# Side-chain swaps in a minibinder against a SUKH-4 immunity protein

A surface that mixes hydrophobic and charged side chains poses a chemical problem: a binder must cover the greasy parts without stripping water from charges it cannot pair. The target here, an actinomycete SUKH-4 immunity protein from a toxin-antitoxin system, presented such a surface, much of it on loops.

Target sequence: MDHPLGFALTDESGTRAAAGRTLRLIGHVHSPAEFLIGEDTADATVWVLDVARGELHPLNRDRERTERFLAAFGAYLHDGPPAPAPMVLDARQAAERLALLRAGKVAPRAPARPAVPHRKRLRRLLEALERADPDALAASWWCGSIEQAKDDLL

Starting 70-residue minibinder: DEEKYLIARFKLRDIFYKQLKKISSKEEREKAIKVFKLITRGEISLSELEEFLDNPDLLVEFIKEFIKEK

A model of the two together, with the target as the first chain:
């Protein structure tokens, strides 16, 4: 995955009209069927289009700032605990494991200890985001990810 | 397959956080966050992630049951 938080930026382009804007498409979040990322052709602002609802959510002032946000979140994640290896369970094994977890007979494993303390990772993240695009901290698609980072949920 | 797993995890975090905001008690919010971290950072399977994505209320009930048995 080239980018964190489910982001994928692409070189392929097309345009899409939404909510009074014309967007040059530059990527997607999770999948192209769910959320598209576009740059407004008139002012270069970057938006997420919720495809099902036809609603726009602001991202950043321009693509460079969006890329700086992705880099900052990438560094934050890199300094955290390693991502768990994917488990491969068939349907029977998954049902059995969930039943044991619900009954309290097994506990989820504690995560690996991170190399950098969370407070320091968070401070670095927030400083980088504010330098890049302070307006995005108040009202943007990123606000959910920022709140999750503050709660150490990323 | 690894990309699928990571995308599913990001989606699940978004779903969980939306449910978390509905909880008014600070203590319950902190417990829910703790349990969610233990579940998601304890090598949760792709099958479990997909089940929670298809059934968001199941995740909420699972966390509540886990907190109760503590």
């Amino acid at each position: 995955m080239d980018h964190p938080l489910g982001f994928a930026l692409t070189d392929e382009s097309g345009t899409r009209a939404a909510a009074g804007r014309t967007l040059r498409l530059i990527g997607h979040v999770h999948s192209p069927a769910e959320f598209l990322i576009g740059e407004d052709t008139a002012d270069a602002t970057v938006w997420v289009l919720d495809v099902a609802r036809g609603e726009l959510h602001p991202l950043n002032r321009d693509r460079e700032r969006t890329e700086r946000f992705l880099a900052a979140f990438g560094a934050y994640l890199h300094d955290g605990p390693p991502a768990p290896a994917p488990m491969v369970l068939d349907a029977r094994q998954a049902a059995e494991r969930l039943a044991l977890l619900r009954a309290g007979k097994v506990a989820p494993r504690a995560p690996a200890r991170p190399a950098v303390p969370h407070r320091k990772r968070l401070r670095r993240l927030l400083e980088a985001l504010e330098r890049a695009d302070p307006d995005a901290l108040a009202a943007s698609w990123w606000c959910g990810s920022i709140e999750q980072a503050k709660d150490d949920l990323l | 397959d690894e990309e699928k797993y990571l995308i599913a995890r990001f989606k699940l975090r978004d779903i969980f956080y939306k449910q978390l905001k509905k909880i008014s008690s600070k203590e319950e919010r902190e417990k829910a966050i703790k349990v969610f971290k233990l579940i998601t950072r304890g090598e949760i399977s792709l099958s479990e992630l997909e089940e929670f994505l298809d059934n968001p209320d199941l995740l909420v009930e699972f966390i509540k049951e886990f907190i109760k048995e503590k």

All structures were computer models, and every effect on binding was predicted from them, not measured. Each trial swapped binder residues in the parent sequence, the highest-ranking design up to that point, and was compared with it.

## Trial 1: arginine 13 to methionine, leucine 38 to phenylalanine, serine 45 to threonine

Arg13 lay against target Gln148, Leu153 and Leu154, Leu38 against target Pro108, and Ser45 against target Met87 and Leu89. Together the swaps were predicted to be neutral and were not kept. Met13 held the same neighbours, suggesting that a long uncharged chain could fill the arginine's place. Phe38 added target Leu101 and Ala107, while Thr45 lost Met87.

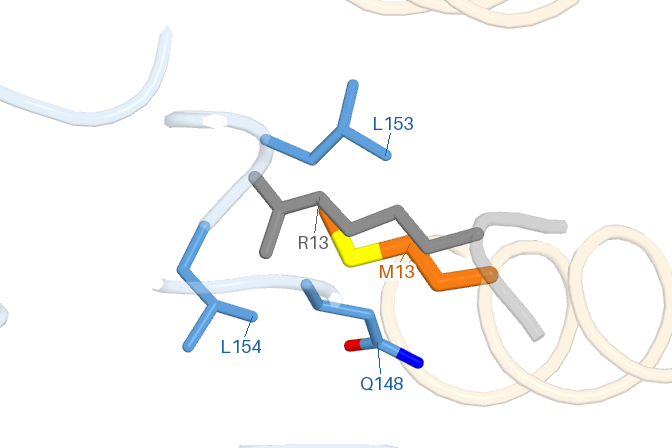
Arginine 13 to methionine beside Gln148, Leu153 and Leu154, with the old side chain gray, the new one orange and target residues blue. These views use one predicted model apiece and draw its polar contacts as dashes; only those that persist from model to model count as bonds in the text.

## Trial 2: glutamate 2 to methionine, phenylalanine 36 to asparagine

Glu2 had no lasting partner, and Phe36 only grazed target Leu153. Predicted affinity was essentially unchanged, so the parent stood. Met2 reached target Ala85 and Pro86, and Asn36 met Leu153, but binder Tyr17 lost Leu153 and its hydrogen bond to target Asp151. Gains and losses may have cancelled.

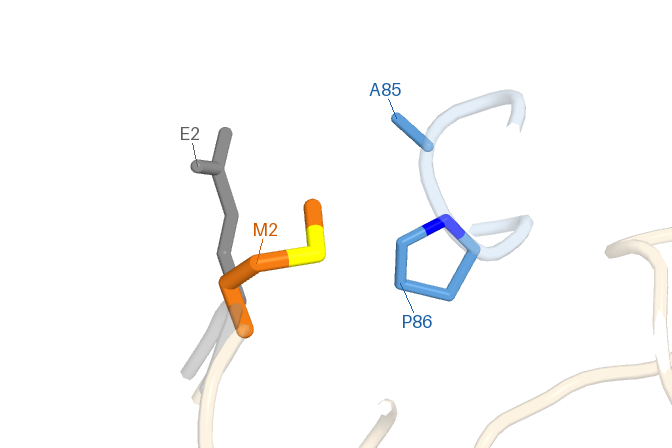
Glutamate 2 to methionine, with target Ala85 and Pro86.

## Trial 3: serine 45 to proline

Ser45, in the loop before the binder's third helix, rested on target Met87 and Leu89. Predicted affinity rose, and this design became the parent sequence. Pro45 touched target Leu89 and Ala94, binder Gly42 formed a backbone hydrogen bond with Met87, and binder Ile44 reached target Leu98. Proline's nonpolar ring restricts the backbone and probably set the loop against this hydrophobic patch, something the threonine of trial 1 could not enforce.

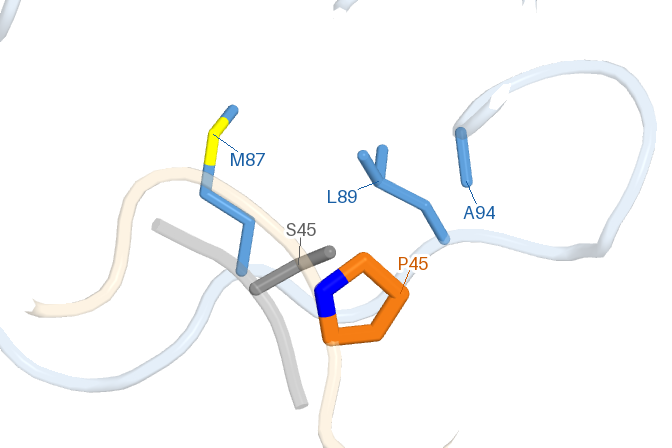
Serine 45 to proline, with target Met87, Leu89 and Ala94.

## Trial 4: leucine 38 to alanine

Leu38, on the second helix, touched target Pro108. The swap was predicted to be neutral and was dropped. Ala38 still reached Pro108. Since phenylalanine had also been tolerated, alongside other swaps, size seemed to matter little here.

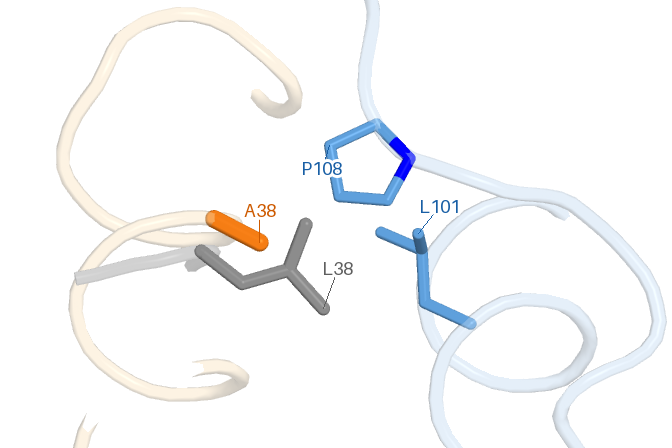
Leucine 38 to alanine, with target Leu101 and Pro108.

## Trial 5: glutamate 48 to valine, glutamate 69 to asparagine

Glu48 sat at the fringe of target Ala94 and Leu98, and Glu69 formed a salt bridge with target Arg102. Predicted binding was much stronger, and both swaps entered the parent sequence.

Val48 and Asn69 touched those same neighbours only lightly, so direct contacts did not explain the gain. Removing a carboxylate from beside hydrophobic residues may have lowered the cost of shedding water, but neither swap was tested alone.

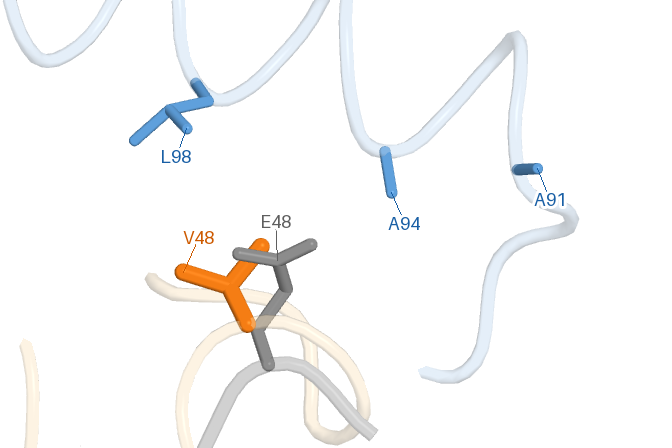
Glutamate 48 to valine, with target Ala91, Ala94 and Leu98.

## Trial 6: threonine 40 to arginine, isoleucine 44 to valine

Thr40 brushed target Pro84 and Leu153, while Ile44 leaned on target Leu101. Predicted affinity fell sharply, and the pair was discarded. Val44 retained Leu101, and Arg40 gained a salt bridge and a hydrogen bond with target Asp152. However, binder Lys37 lost target Pro108, and binder Arg41 lost a backbone hydrogen bond to target Arg109. The new ion pair may have come at the expense of the surrounding fit.

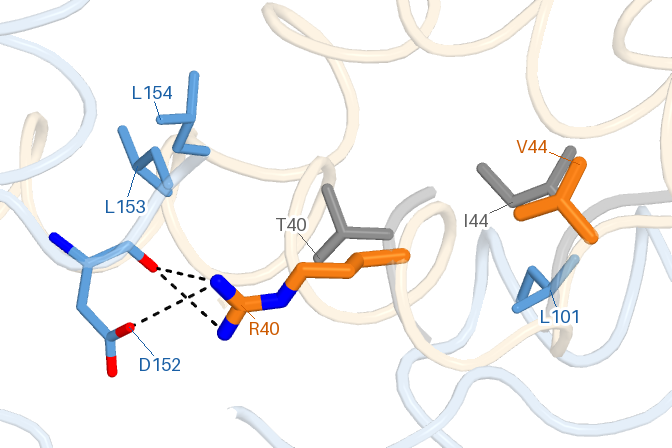
Threonine 40 to arginine and isoleucine 44 to valine, with target Leu101, Asp152, Leu153 and Leu154.

## Trial 7: phenylalanine 10 to isoleucine, arginine 41 to glutamine, glutamate 65 to aspartate

Phe10 contacted target Leu5, Arg41 ran along target Pro108, Arg109 and Pro111, and Glu65 paired with target Arg102. The variant ranked lower and was set aside. Ile10 added target His30, but Gln41 merely skimmed target Pro84, and Asp65 had no consistent partner. Either loss could have contributed.

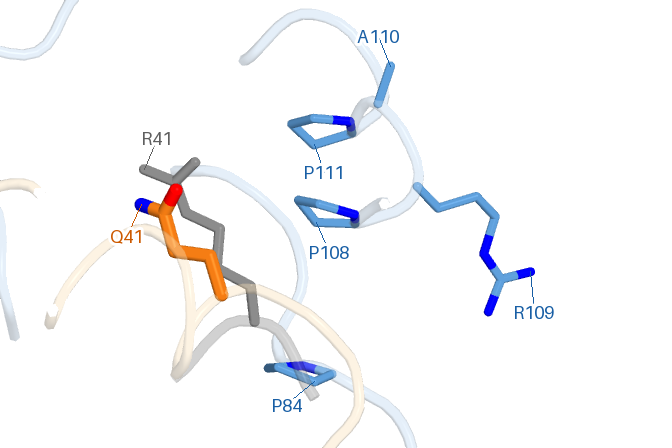
Arginine 41 to glutamine, with target Pro84, Pro108, Arg109 and Pro111.

## Trial 8: phenylalanine 10 to isoleucine, phenylalanine 62 to valine, glutamate 65 to aspartate

Again Phe10 began against target Leu5 and Glu65 against target Arg102, while Phe62 covered target Leu98, Leu101 and Arg102. The combination was predicted to be beneficial, and all three swaps were carried forward.

Ile10 touched Leu5 and target His30, Val62 kept Leu101 and Arg102, and Asp65 now formed the salt bridge. Binder Glu3 and Leu6 also reached target Met1. The smaller valine perhaps let the short aspartate approach Arg102, although this design also differed from trial 7 in retaining binder Arg41.

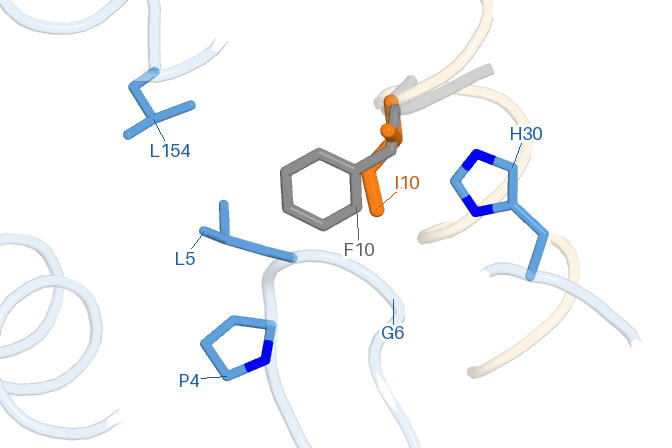
Phenylalanine 10 to isoleucine, with target Pro4, Leu5, Gly6, His30 and Leu154.

## Trial 9: threonine 40 to arginine

In the new parent, Thr40 made only glancing contact with target Pro84. On its own, this swap was predicted to be strongly deleterious, and it was rejected. Arg40 pressed against target Leu153 and Leu154, near the like charge of target Arg121, and binder Glu3 and Leu6 lost their contacts. Repulsion may have contributed, but crowding at the target's C-terminus would better account for trial 6 as well.

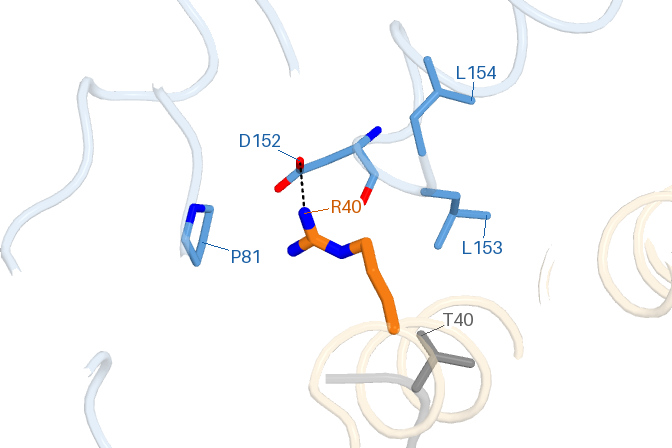
Threonine 40 to arginine, with target Pro81, Asp152, Leu153 and Leu154.

## Trial 10: lysine 70 to asparagine

Lys70, the binder's last residue, had no regular contact with the target. Predicted affinity held level, leaving the parent in place. Asn70 hydrogen-bonded to the backbone of target Gly104, but such a bond at an exposed chain end probably just replaced one to water.

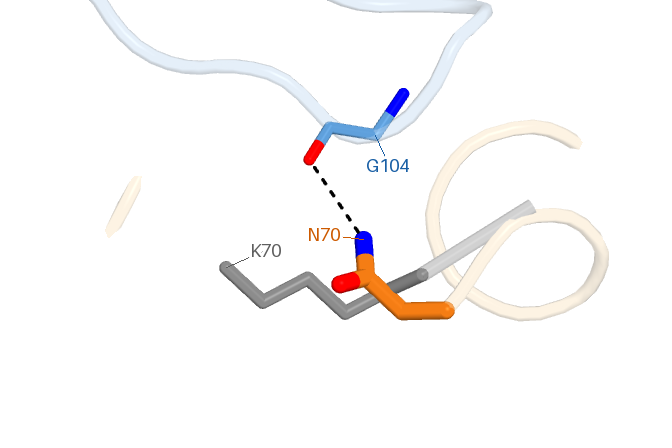
Lysine 70 to asparagine, with target Gly104.

## Trial 11: arginine 41 to glutamine

In this parent, Arg41 formed a salt bridge with target Asp152. The variant ranked about the same and was not adopted. Gln41 gave up the bridge and only brushed target Pro84, so this ion pair appeared dispensable. Arg41 had different partners before trial 7, so that result remained unresolved.

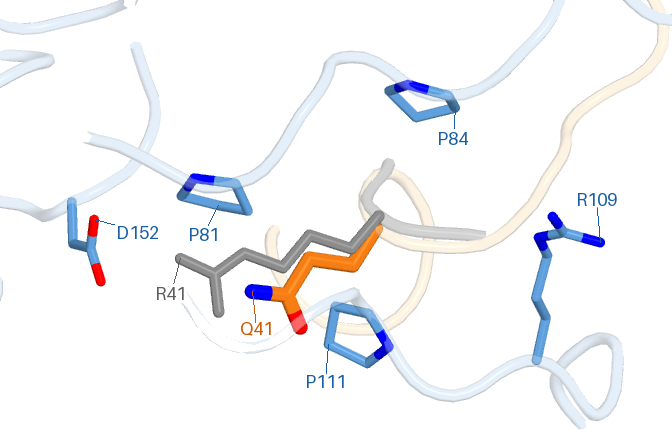
Arginine 41 to glutamine, with target Pro84, Arg109, Pro111 and Asp152.

## Trial 12: threonine 40 to arginine, glutamate 43 to leucine, glutamate 61 to serine

Thr40 lay at the edge of target Pro84. Glu43 touched target Met87 and hydrogen-bonded through its backbone to target Arg97, and Glu61 paired with target Arg102. Predicted binding was far weaker, and nothing was kept. Leu43 preserved both interactions and added target Arg109, Ser61 hydrogen-bonded to Arg102, and Arg40 bonded to the backbone of target Leu153. Given trial 9, Arg40 was the likeliest cause.

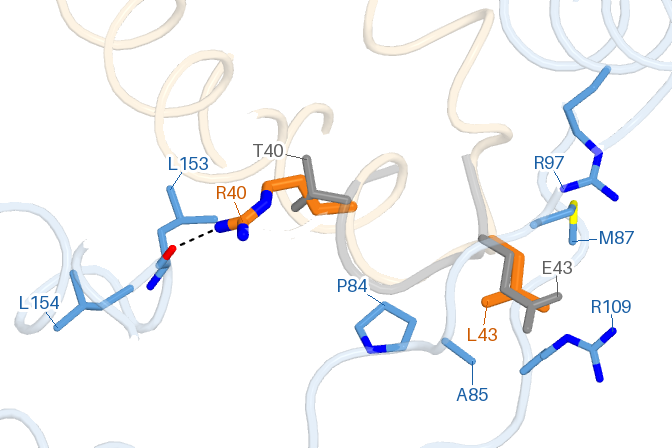
Glutamate 43 to leucine and threonine 40 to arginine, with target Met87, Arg97, Arg109, Leu153 and Leu154.

## Trial 13: glutamate 43 to leucine, isoleucine 44 to valine, leucine 58 to phenylalanine

Glu43 contacted target Met87 and Arg97, Ile44 grazed Met87, and Leu58 grazed target Arg102. Predicted affinity was lower, so the parent was retained. Leu43 exchanged Met87 for target Val106, Val44 touched the target only lightly, and Phe58 settled against target Leu98 and Arg102. The first helix lost contact with target Met1 and Pro84, hinting at a shifted pose, but no single swap could be blamed.

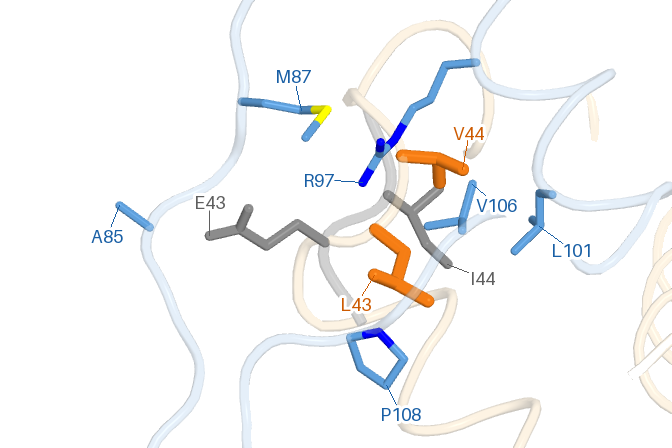
Glutamate 43 to leucine and isoleucine 44 to valine, with target Met87, Arg97, Leu101 and Val106.

## Trial 14: lysine 37 to glutamine, glutamate 61 to aspartate, asparagine 69 to lysine

Lys37 touched target Leu153 and paired with target Asp152, and Glu61 paired with target Arg102. Asn69 bonded to the Arg102 backbone beside target Ala103. The set was predicted to be neutral and went no further. Gln37 replaced the salt bridge with hydrogen bonds to Asp152, which plausibly compensated. Asp61 scarcely reached Arg102, and Lys69 kept only Ala103.

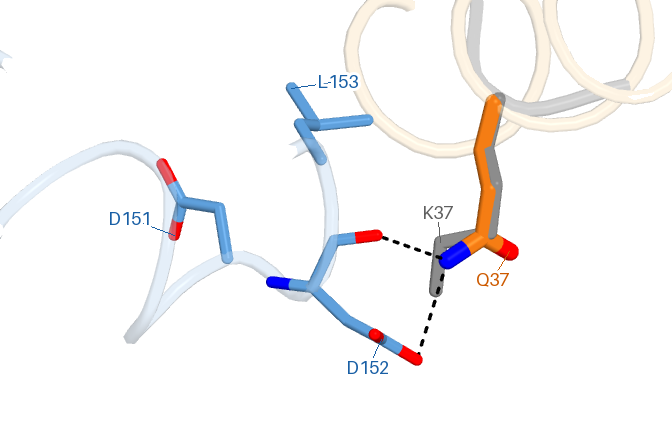
Lysine 37 to glutamine, with target Asp151, Asp152 and Leu153.

## Trial 15: lysine 11 to leucine

Lys11 lay on target His30 and formed a salt bridge with target Glu34. Predicted binding was about as strong as before, and the parent stayed. Leu11 lost the bridge and most of the His30 contact. The ion pair probably did little more than repay the cost of desolvating its charges.

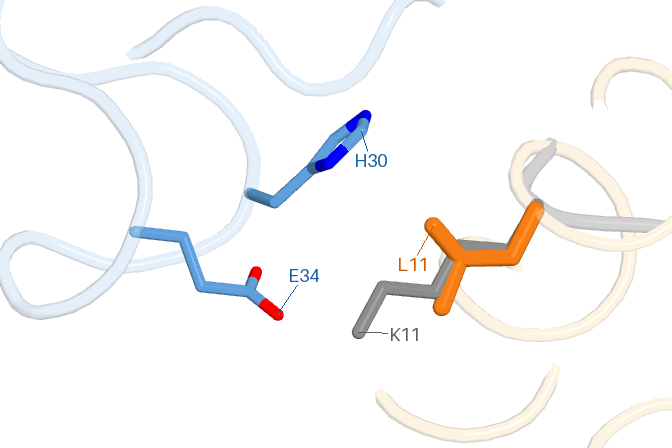
Lysine 11 to leucine, with target His30 and Glu34.

## Trial 16: valine 48 to histidine, aspartate 65 to asparagine, asparagine 69 to glutamine

Val48 now rested on target Ala94 and Leu98, while Asp65 and Asn69 held the side chain and backbone of target Arg102, respectively. Predicted affinity fell, and the swaps were abandoned. His48 added target Arg97 and a hydrogen bond to the Ala94 backbone. Asn65 traded the salt bridge for a bond to the Arg102 backbone, and Gln69 moved to target Gly104. A larger polar group on the hydrophobic patch, the lost charge, or both may have been responsible.

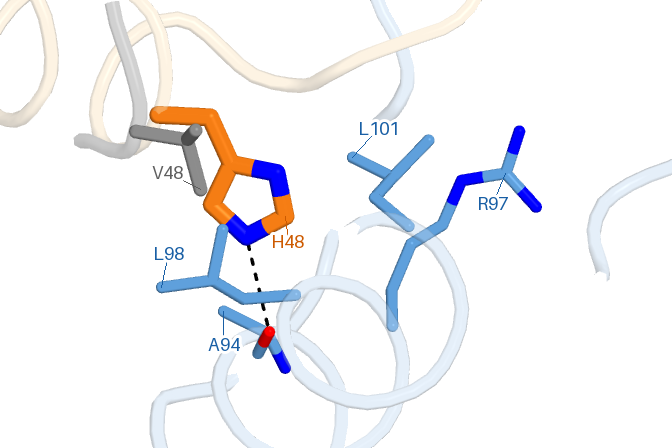
Valine 48 to histidine, with target Ala94, Arg97, Leu98 and Leu101.

## Trial 17: leucine 6 to tyrosine, arginine 9 to glutamine, lysine 11 to arginine

Leu6 nestled against target Met1 and Pro4, Arg9 against target Pro84, and Lys11 against target His30 and Glu34. These swaps were predicted to be deleterious and were not retained. Arg11 reproduced the lysine's contacts, but Tyr6 gave up its nonpolar partners for a hydrogen bond to the backbone of target Leu5, and Gln9 largely left Pro84. Lost packing was a plausible cause.

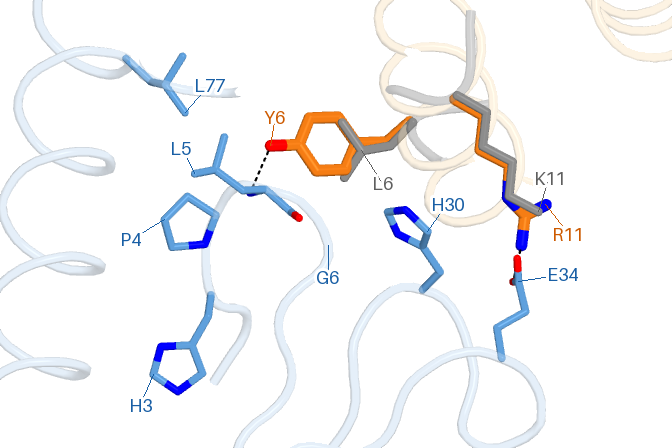
Leucine 6 to tyrosine and lysine 11 to arginine, with target Pro4, Leu5, His30 and Glu34.

## Trial 18: tyrosine 5 to aspartate, isoleucine 33 to glutamate, glutamate 51 to tyrosine

Tyr5 lay on target Pro86, Ile33 on target Asp151 and Leu153, and Glu51 just reached target Leu98. The variant ranked far lower and was discarded. Asp5 stayed by Pro86, Glu33 kept only Leu153, and Tyr51 leaned on Leu98. Placing carboxylates against nonpolar residues was probably costly, especially near the acidic Asp151, though the swaps were not separated.

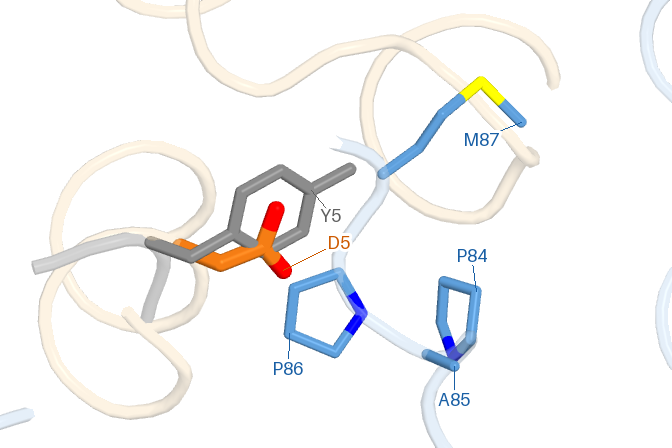
Tyrosine 5 to aspartate, with target Pro84, Ala85, Pro86 and Met87.

## The final design

The design from trial 8 was the overall best, ranking far above the start with a confidently modelled interface. It carried Ile10, Pro45, Val48, Val62, Asp65 and Asn69.

Final sequence: DEEKYLIARIKLRDIFYKQLKKISSKEEREKAIKVFKLITRGEIPLSVLEEFLDNPDLLVEVIKDFIKNK

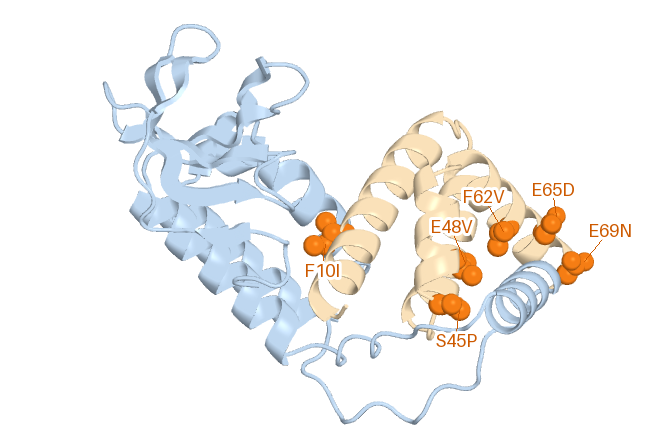
The final complex, with the target pale blue, the binder pale orange and side chains that differ from the start as orange spheres.

## What the predictions favor

The predictions favored compact nonpolar side chains along the target's hydrophobic stretch from Met87 to Leu101: proline at binder position 45, the only gain traced to a single swap, and valines at 48 and 62. Beside them, binder Asp65 supplied an acid for target Arg102, and Asn69 a hydrogen bond to its backbone.

Elsewhere, the modelled interface rested on aliphatic Leu6 and Ile10 against the target's N-terminus, aromatic Tyr5 on target Pro86, and Phe16, Tyr17 and Ile33 around target Leu153. Binder positions 11, 38, 41 and 70 each tolerated a quite different side chain.

Above all, the predictions disfavored arginine at binder position 40, where the small threonine fared much better. Less certainly, they argued against acids at 5 and 33 and bulky polar groups at 6 and 48. They favored preserving nonpolar fit over adding a salt bridge or hydrogen bond at its expense.